Walking through mutations in a nanobody against a Thermotogae P-II protein

The target is the putative nitrogen regulatory protein P-II from Thermotogae, and the sequence shown may be one domain of it.

Target sequence: MSDVCAIIAIVERGRAEEIVKAARAAGARGATVSFGRGTSDNEIKKFLHINVESSKEIILILTKRSDLDGIFQAVVDSGKLEEEGKGIAFVLDVPKMVGRL

Starting nanobody sequence: DVQLVESGGGLVQPGGSLRLSCAASGDTSRIEEVGWYRQAPGKQRELVATISSGGSTNYADSVKGRFTISRDNAKNTVYLQMNSLRPEDTAVYYCNAMSRVSPFTTQFYWGQGTLVTVSS

The predicted pose of the binder on its target:
Amino acid sequence: MSDVCAIIAIVERGRAEEIVKAARAAGARGATVSFGRGTSDNEIKKFLHINVESSKEIILILTKRSDLDGIFQAVVDSGKLEEEGKGIAFVLDVPKMVGRL
Amino acid sequence: DVQLVESGGGLVQPGGSLRLSCAASGDTSRIEEVGWYRQAPGKQRELVATISSGGSTNYADSVKGRFTISRDNAKNTVYLQMNSLRPEDTAVYYCNAMSRVSPFTTQFYWGQGTLVTVSS
Repeated sequence: MSDVCAIIAIVERGRAEEIVKAARAAGARGATVSFGRGTSDNEIKKFLHINVESSKEIILILTKRSDLDGIFQAVVDSGKLEEEGKGIAFVLDVPKMVGRL
Repeated sequence: DVQLVESGGGLVQPGGSLRLSCAASGDTSRIEEVGWYRQAPGKQRELVATISSGGSTNYADSVKGRFTISRDNAKNTVYLQMNSLRPEDTAVYYCNAMSRVSPFTTQFYWGQGTLVTVSS
């Protein structure tokens, strides 16, 4: 059984750099940042026949379980993710992997 | 991969000086920044100083004016000159290299650390 976890944070564009800096200081061994597009299901947008899309950044940090709590807290704090509308972070187990952290 | 080896730690009196070295080996061409971090017993690891590949430096407020980070590109070595040392500077000092391994992915490499003790 792997002792590796994946932290995924989804935040507004422009916020990933600060979060990655905080994760680095907390001991993260790396980060991958990609761009995503958020969609919203909104009655006003449907009524106006428009799609409103927001730019997101998706942060992936692979970490050992022993480092998880510290790095996750750094991500949450630096991203202000307990505040409404700032984004979301969650953790997945990694049952199998190939490669090195 | 990048490997980092710190050296230069030791016991020093308050007011004294030490110079830490961080020698990098492996695939060093992608390193964009090297930093020194420290961790005192019972405390979180904190940033001390960074130097970018372009030579830009940054310092924590607690060390400004006392510590200087520098680089010797020929030796792939980053130095931390620590002057006017205080007991509060006692910590394990870690070197960290930030490499951009793809347009999307940043990898961080850590050394094993070197202990600095500032005591009478």

Both the structures and the effects of mutations described here were calculated from models of the interface; none was measured in an experiment. Residues are numbered sequentially along each chain.

The first variant was F104T/T106I, in the binder's CDR3, and it brought a predicted gain. In the starting model, F104 and T106 each paired with a target strand through backbone-backbone hydrogen bonds, F104 with V33 and T106 with A31. T104 and I106 kept both bonds, so the listed contacts do not explain the improvement. They do show that this pairing did not depend on the original side chains. Both mutations were carried forward into the parent sequence.

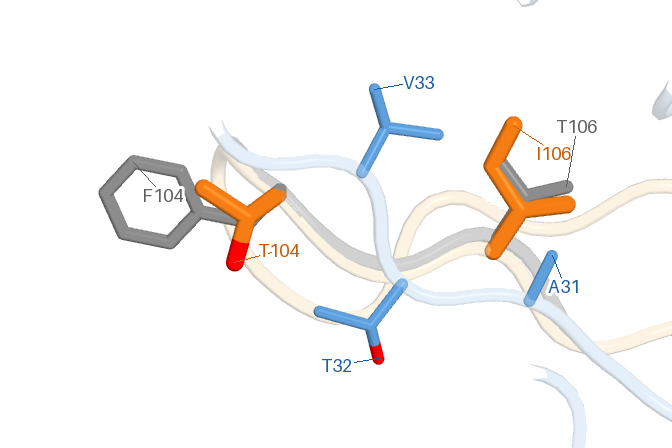
Close-up of F104T and T106I near target residues A31, T32 and V33, with the old side chains in gray, the new ones in orange and the target's residues in blue. These views use one predicted model apiece and draw its polar contacts as dashes; the text follows the consensus of the predictions, so the two can differ.

T104W/F108Q changed two CDR3 residues of that new parent sequence. A large predicted loss followed, and the model no longer placed either new residue reliably. Before the change, F108 had packed on the target's V20, R24, R29 and G30, while its backbone bonded to that of R29. Glutamine is polar and has no aromatic ring, which may make it a poor substitute in that packing. T104W came along too, so the blame cannot be assigned. The parent sequence stayed as it was.

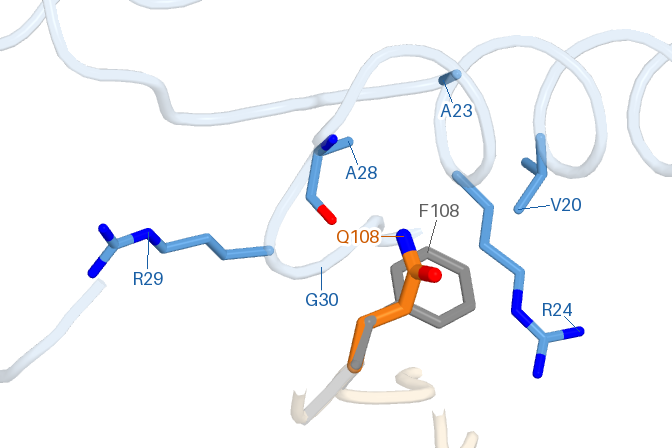
Close-up of F108Q, laid onto the earlier design's pose, with target residues V20, A23, R24, A28, R29 and G30.

In T104V/F108Y, position 108 kept an aromatic ring. Predicted affinity was much lower, even though the modelled contacts looked healthy. Y108 packed on the same four target residues as F108 had, and V104 kept its backbone bond to V33 while adding packing on T32. The binder's framework residue W110 even gained contacts with G27 and A28. The contacts therefore do not account for the loss; one possibility is that tyrosine's extra polar hydroxyl was unwelcome. The variant was set aside.

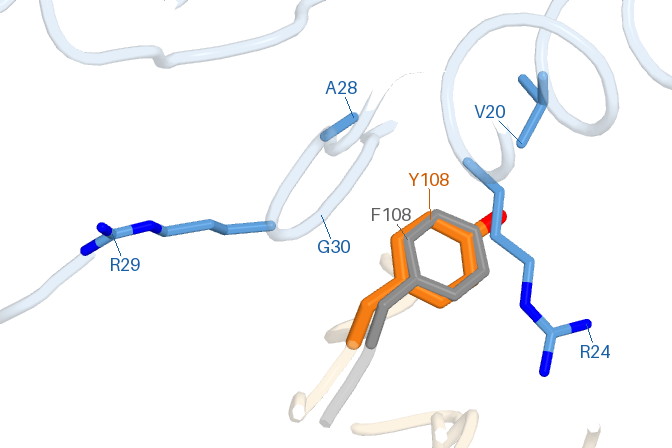
Close-up of F108Y with target residues V20, R24, A28, R29 and G30.

A97P/F108I paired a proline in CDR3 with an aliphatic residue at 108, and is predicted to be very harmful. I108 still packed on the target's R24, R29 and G30 and kept its backbone bond to R29, but it lost V20. A97 had only grazed R24, and P97 made no lasting contact. M98 of the binder now packed on R24, without rescuing the prediction. Isoleucine's lack of an aromatic ring may have contributed, though the proline could matter as well. The parent sequence was retained.

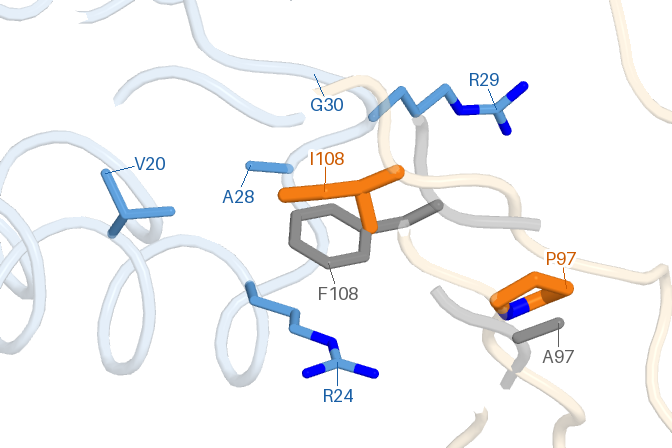
Close-up of F108I and A97P with target residues V20, R24, A28, R29 and G30.

N96Q/A97L moved to the part of CDR3 that faced the target's R24. The result was a large predicted loss, with no reliable placement for either new side chain. N96 had both hydrogen-bonded to R24 and packed on it, whereas A97 had scarcely met it. Glutamine carries the same polar group as asparagine on a longer side chain, and leucine is much bigger than alanine, so added size is a plausible problem. Which mutation did more is unknown, and neither was kept.

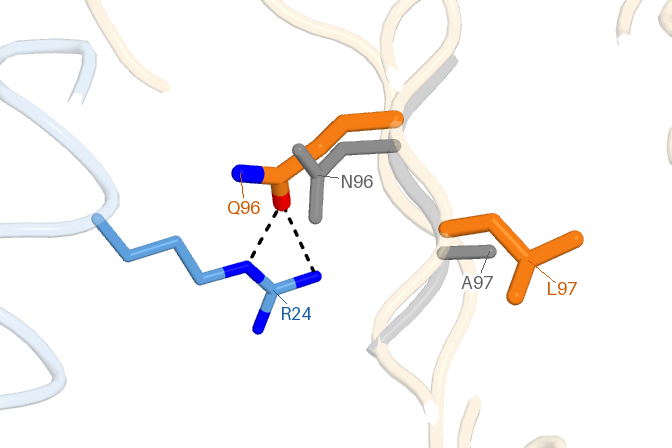
Close-up of N96Q and A97L with target residue R24.

With N96S/Q107W, one CDR3 side chain shrank and another grew. Predicted affinity was far lower. S96 still hydrogen-bonded to the target's R24, and its backbone did so too, but the packing of N96 on that arginine was gone. Q107 had hydrogen-bonded to the backbone of R29 and L101; W107 instead packed on R29, G30 and L101. Serine's smaller size probably explains the lost packing at 96, but not necessarily the whole effect. The parent sequence did not change.

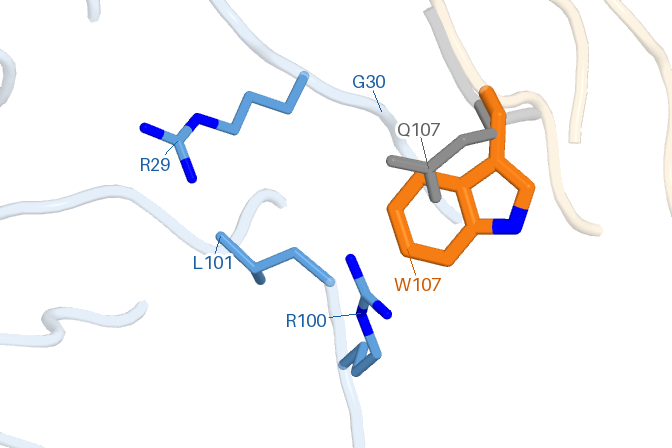
Close-up of Q107W with target residues R29, G30, R100 and L101.

Q107D/F108Y is predicted to be harmful, though less drastically than the variants just before it. D107 came near the target's R29 and G30 but lost the hydrogen bonds that Q107 had made to the backbone of R29 and L101, perhaps because aspartate is shorter. Y108 kept all the packing of F108 and added A28. T104 and W110 of the binder also picked up contacts, with V33 and with G27 and A28 respectively. These additions did not prevent the predicted loss, and the variant was not adopted.

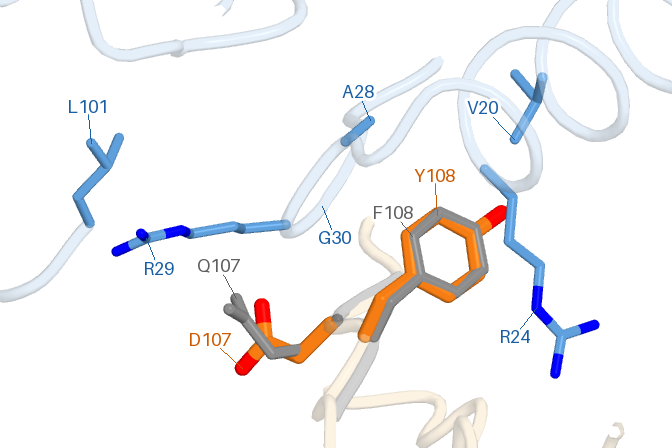
Close-up of F108Y and Q107D with target residues V20, R24, A28, R29, G30 and L101.

I106P/F108L altered a backbone-pairing residue and its neighbor two places along. It gave a large predicted loss, and neither P106 nor L108 could be placed with confidence. In the parent sequence, I106 shared a backbone-backbone hydrogen bond with the target's A31, and F108 packed across V20, R24, R29 and G30. Leucine is hydrophobic like phenylalanine but not aromatic, which may have weakened that packing. The proline remains an equally open suspect. The parent sequence stood.

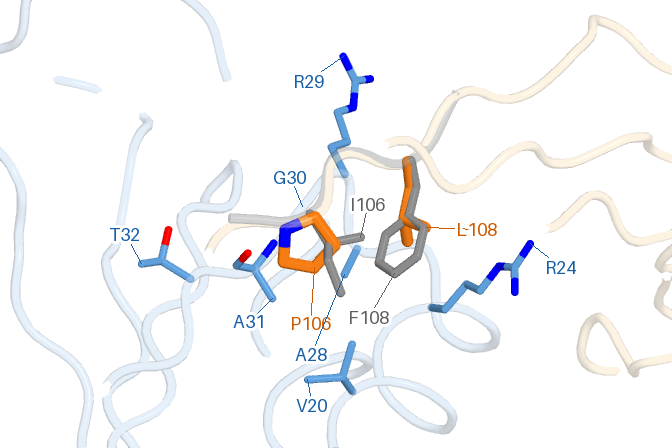
Close-up of F108L and I106P, laid onto the earlier design's pose, with target residues V20, R24, A28, R29, G30, A31 and T32.

T105V/F108Y tested a nonpolar residue at 105 alongside tyrosine at 108. A predicted loss resulted, plain but not among the largest. V105 packed on the target's T32 but lost the hydrogen bond that T105 had made to it, as expected for a side chain with no polar group. Y108 kept R24, R29 and G30 but gave up V20. New contacts from T104 to V33, and from W110 to G27 and A28, did not make up for this in the prediction. Neither mutation was carried forward.

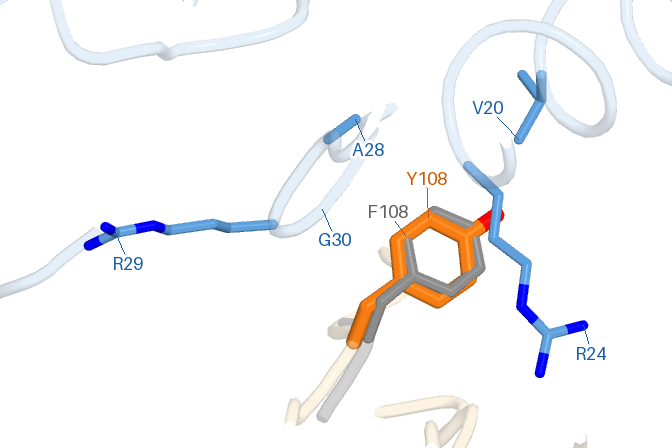
Close-up of F108Y with target residues V20, R24, A28, R29 and G30.

G35Y/F108W put a large aromatic residue in CDR1 and another in CDR3. The variant is predicted to be very harmful, and its new residues had no dependable position in the model. G35 had merely brushed the target's R24, while F108 had supplied broad packing. Tryptophan is aromatic but larger than phenylalanine, and tyrosine is far larger than glycine, so crowding is a reasonable guess. The pair does not reveal where it occurred. The parent sequence was kept.

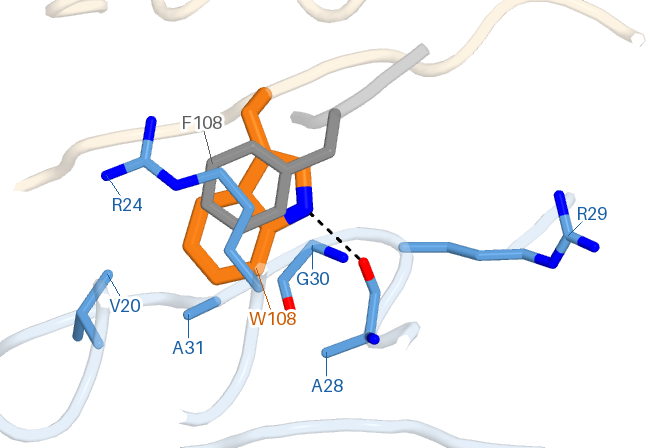
Close-up of F108W with target residues V20, R24, A28, R29, G30 and A31.

N96L/T105N touched two CDR3 residues that had each hydrogen-bonded to the target, N96 to R24 and T105 to T32. Predicted affinity dropped sharply, and neither replacement was confidently placed. Leucine has no polar group with which to replace asparagine's hydrogen bond, a likely handicap beside R24. Asparagine at 105 is polar, yet its contribution cannot be separated from that of N96L. Both positions therefore reverted to the parent sequence.

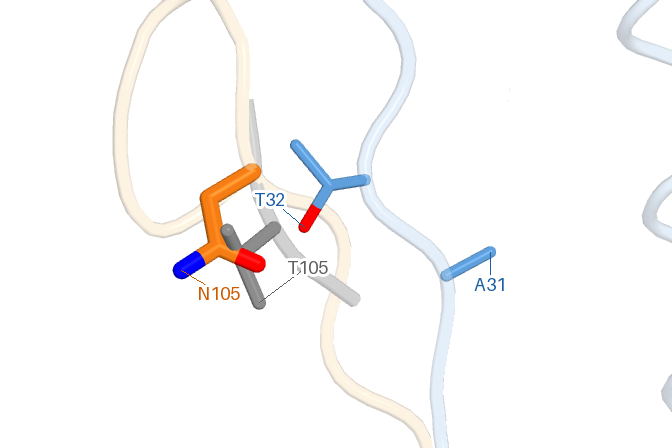
Close-up of T105N with target residues A31 and T32.

T105D/I106S introduced a negative charge and, beside it, a small polar residue. This produced a predicted loss of moderate character, not a collapse. D105 kept the hydrogen bond to the target's T32 and packed on it, S106 kept its backbone bond to A31, and W110 gained packing on G27. The contacts alone would not have foretold the result. Replacing hydrophobic I106 with smaller, polar serine may have hurt, but the charge at 105 is also a candidate. The variant was dropped.

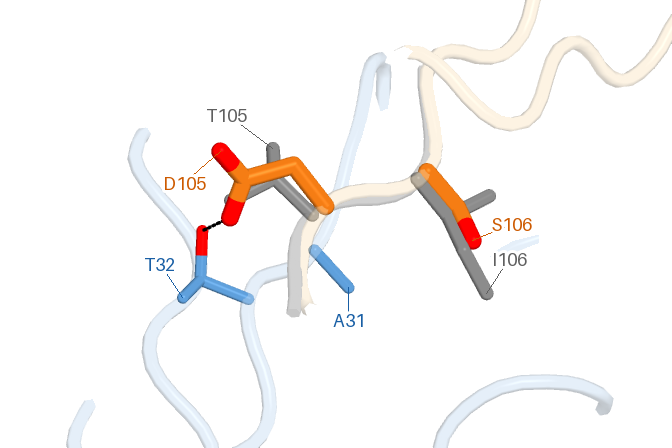
Close-up of I106S and T105D with target residues A31 and T32.

E33D/I106L made two conservative changes, one in CDR1 and one in CDR3. It gave a predicted gain. D33 preserved the salt bridge that E33 had formed with the target's R24, consistent with both residues being negatively charged. L106 likewise retained the backbone pairing with A31 and remained hydrophobic. Because the key contacts were the same before and after, they do not explain why the prediction improved. D33 and L106 both entered the parent sequence.

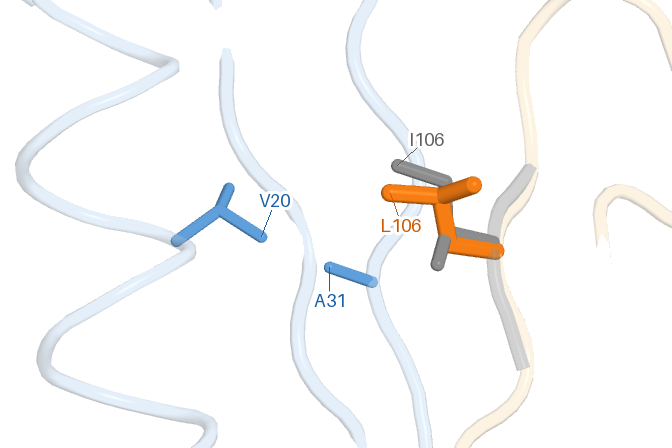
Close-up of I106L with target residues V20 and A31.

L106F/F108L placed the aromatic ring at 106 and an aliphatic side chain at 108. A large predicted loss followed, with neither residue convincingly positioned. In the parent sequence, F108 now packed on the target's V20, R24, A28, R29 and G30, and L106 paired with A31. Leucine's missing aromatic ring may have cost packing at 108, while phenylalanine at 106 was bulkier than the residue it replaced. The two effects cannot be untangled, and the parent sequence was unchanged.

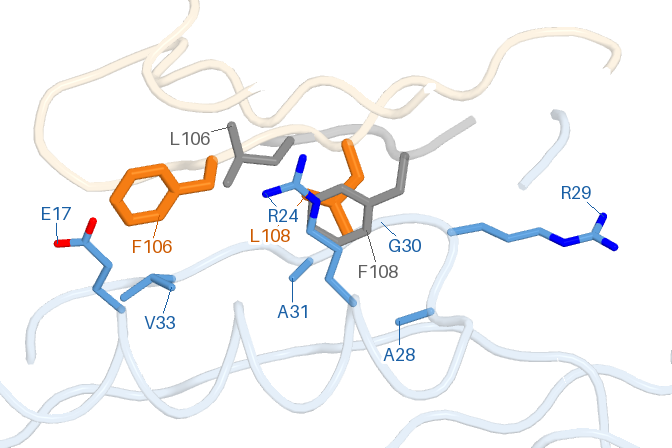
Close-up of F108L and L106F with target residues E17, R24, A28, R29, G30, A31 and V33.

T104I/L106S exchanged which of two nearby positions was hydrophobic. It is predicted to be harmful, by a plain margin. I104 kept its backbone bond to the target's V33 and gained packing on T32; S106 kept its backbone bond to A31. Elsewhere, Q107 lost its hydrogen bond to the backbone of R29. Serine is smaller and more polar than leucine, which may have disfavored it at 106, but T104I was present as well. Neither mutation was retained.

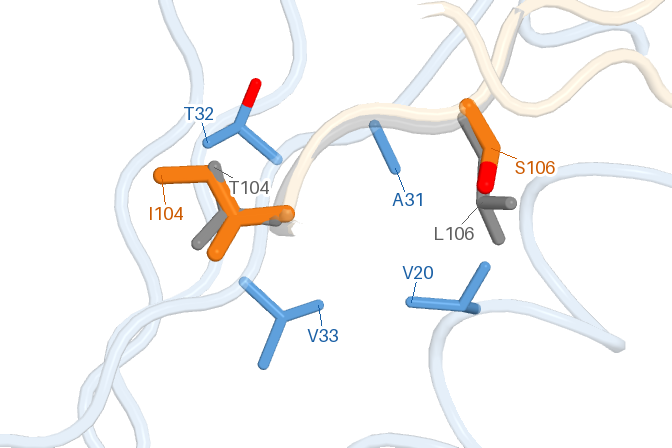
Close-up of T104I and L106S with target residues V20, A31, T32 and V33.

V34I/F108V combined a CDR1 residue that had made no steady contact with the target and the CDR3 residue with the broadest packing. Predicted affinity was much lower, and the model settled on no trustworthy position for either. Valine is smaller than phenylalanine and not aromatic, so it probably could not fill the same role against V20, R24, A28, R29 and G30. An indirect effect of V34I cannot be excluded. The parent sequence remained in place.

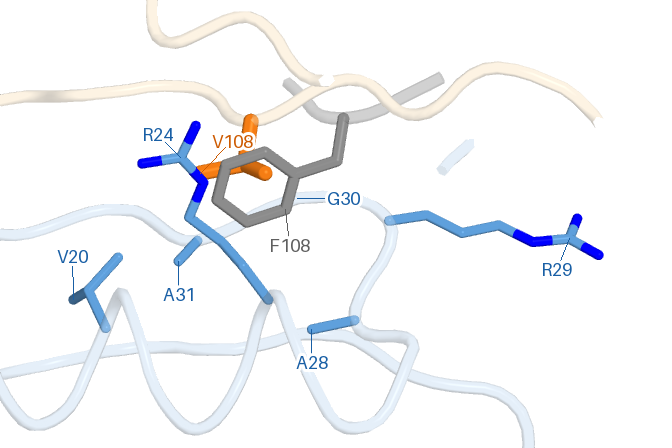
Close-up of F108V with target residues V20, R24, A28, R29, G30 and A31.

D33E/T105S returned glutamate to CDR1 and shortened the CDR3 threonine. It is predicted to be essentially harmless, with affinity about level with the parent sequence. E33 kept the salt bridge to the target's R24, and S105 kept the hydrogen bond to T32 while packing on it. The backbone of N96 lost its hydrogen bond to R24. Keeping the negative charge at 33 and the small polar side chain at 105 may explain the tolerance. With no improvement, the variant was not carried forward.

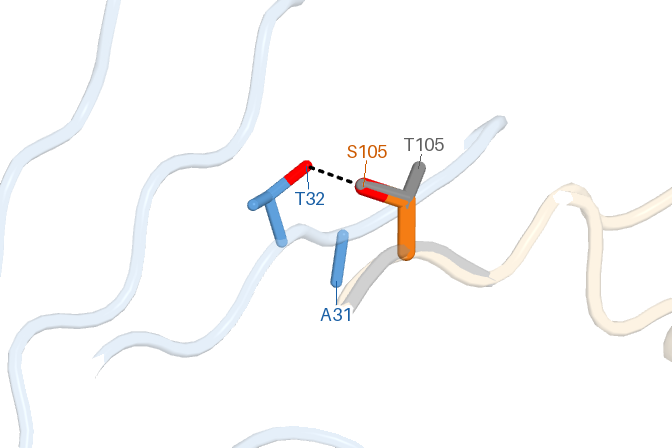
Close-up of T105S with target residues A31 and T32.

L106G/Q107P replaced two adjacent CDR3 residues, and the predicted loss was large. The modelled pairing was rearranged: G106 no longer bonded to the target's A31, T105 bonded to A31 instead of T32, and T104 bonded to T32 instead of V33. P107 lost the hydrogen bond of Q107 to the backbone of R29, and Y37 stopped packing on R24. Glycine lacks leucine's bulky side chain, which may have helped unsettle the region, though proline could have done so too. The parent sequence was kept.

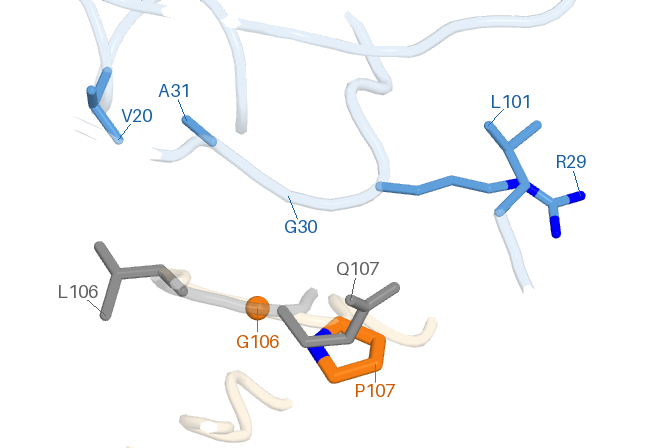
Close-up of L106G and Q107P with target residues V20, R29, G30, A31 and L101.

M98A/Q107L trimmed one CDR3 side chain and made another hydrophobic. It is predicted to be helpful. Yet M98 had packed on the target's R24, where A98 made only slight contact, and L107 gave up the hydrogen bond of Q107 to the backbone of R29, sitting lightly near R29 and G30. Judged by contacts alone, this looks like a retreat, so the gain is unexplained. It does suggest that neither lost contact was essential in this combination. Both mutations joined the parent sequence.

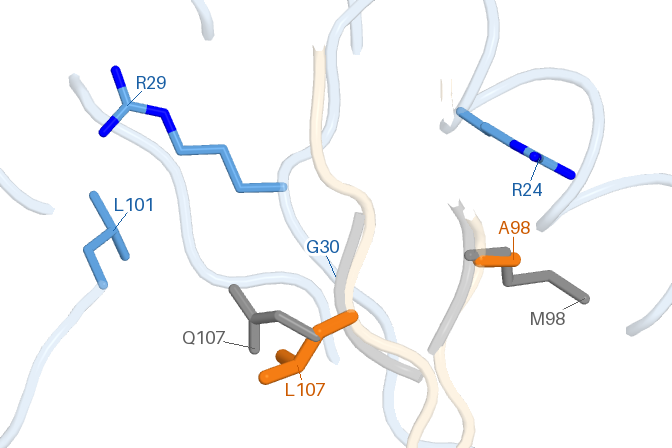
Close-up of Q107L and M98A with target residues R24, R29, G30 and L101.

That last variant was the best design overall, with a large predicted gain over the starting nanobody. It differed from the start by E33D, M98A, F104T, T106L and Q107L. In its confident model, D33, Y37, N96 and F108 gathered around the target's R24, while T104, T105, L106 and F108 ran along R29 to V33.

Best design sequence: DVQLVESGGGLVQPGGSLRLSCAASGDTSRIEDVGWYRQAPGKQRELVATISSGGSTNYADSVKGRFTISRDNAKNTVYLQMNSLRPEDTAVYYCNAASRVSPTTLLFYWGQGTLVTVSS

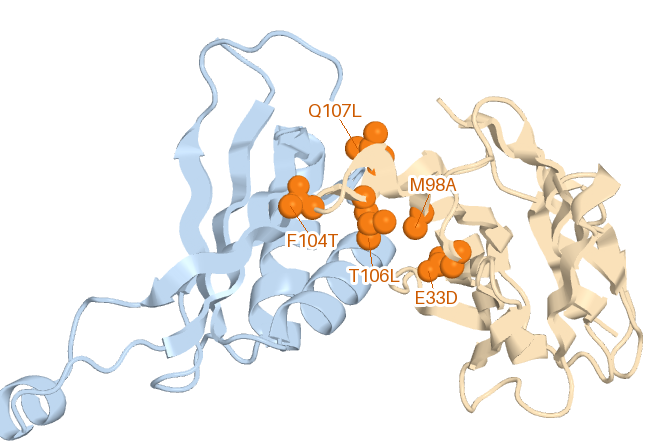
The whole final complex, with the target in pale blue, the binder in pale orange, and the side chains that differ from the start shown as orange spheres.

What did this target want from a binder? The predictions favored a negative charge at binder position 33, where aspartate and glutamate both formed a salt bridge with the target's R24. They also favored asparagine at 96, which hydrogen-bonded to R24 and packed on it; glutamine, serine and leucine there all appeared in variants with large losses.

Phenylalanine at 108 was the most consistent preference. It packed on V20, R24, A28, R29 and G30, and every variant that replaced it, whether with tyrosine, tryptophan, glutamine, leucine, isoleucine or valine, was predicted to be worse. Each carried a second mutation, so the evidence is strong in pattern but not isolated.

Along the target strand, the predictions favored threonine at 104, a small hydroxyl-bearing residue at 105 (threonine, with serine tolerated), and isoleucine or leucine at 106. Serine, glycine, proline and phenylalanine at 106 all came with losses. At 107, leucine was part of a gain, while tryptophan, aspartate and proline were parts of losses.

The predictions advise against bulk or proline at 97 and a large side chain at 35, though those changes were also tested only in pairs. Finally, extra contacts were a poor guide by themselves: W110 gained them in several variants that were predicted to be worse. Preserving the R24 cluster, the strand pairing and F108 was the safer course.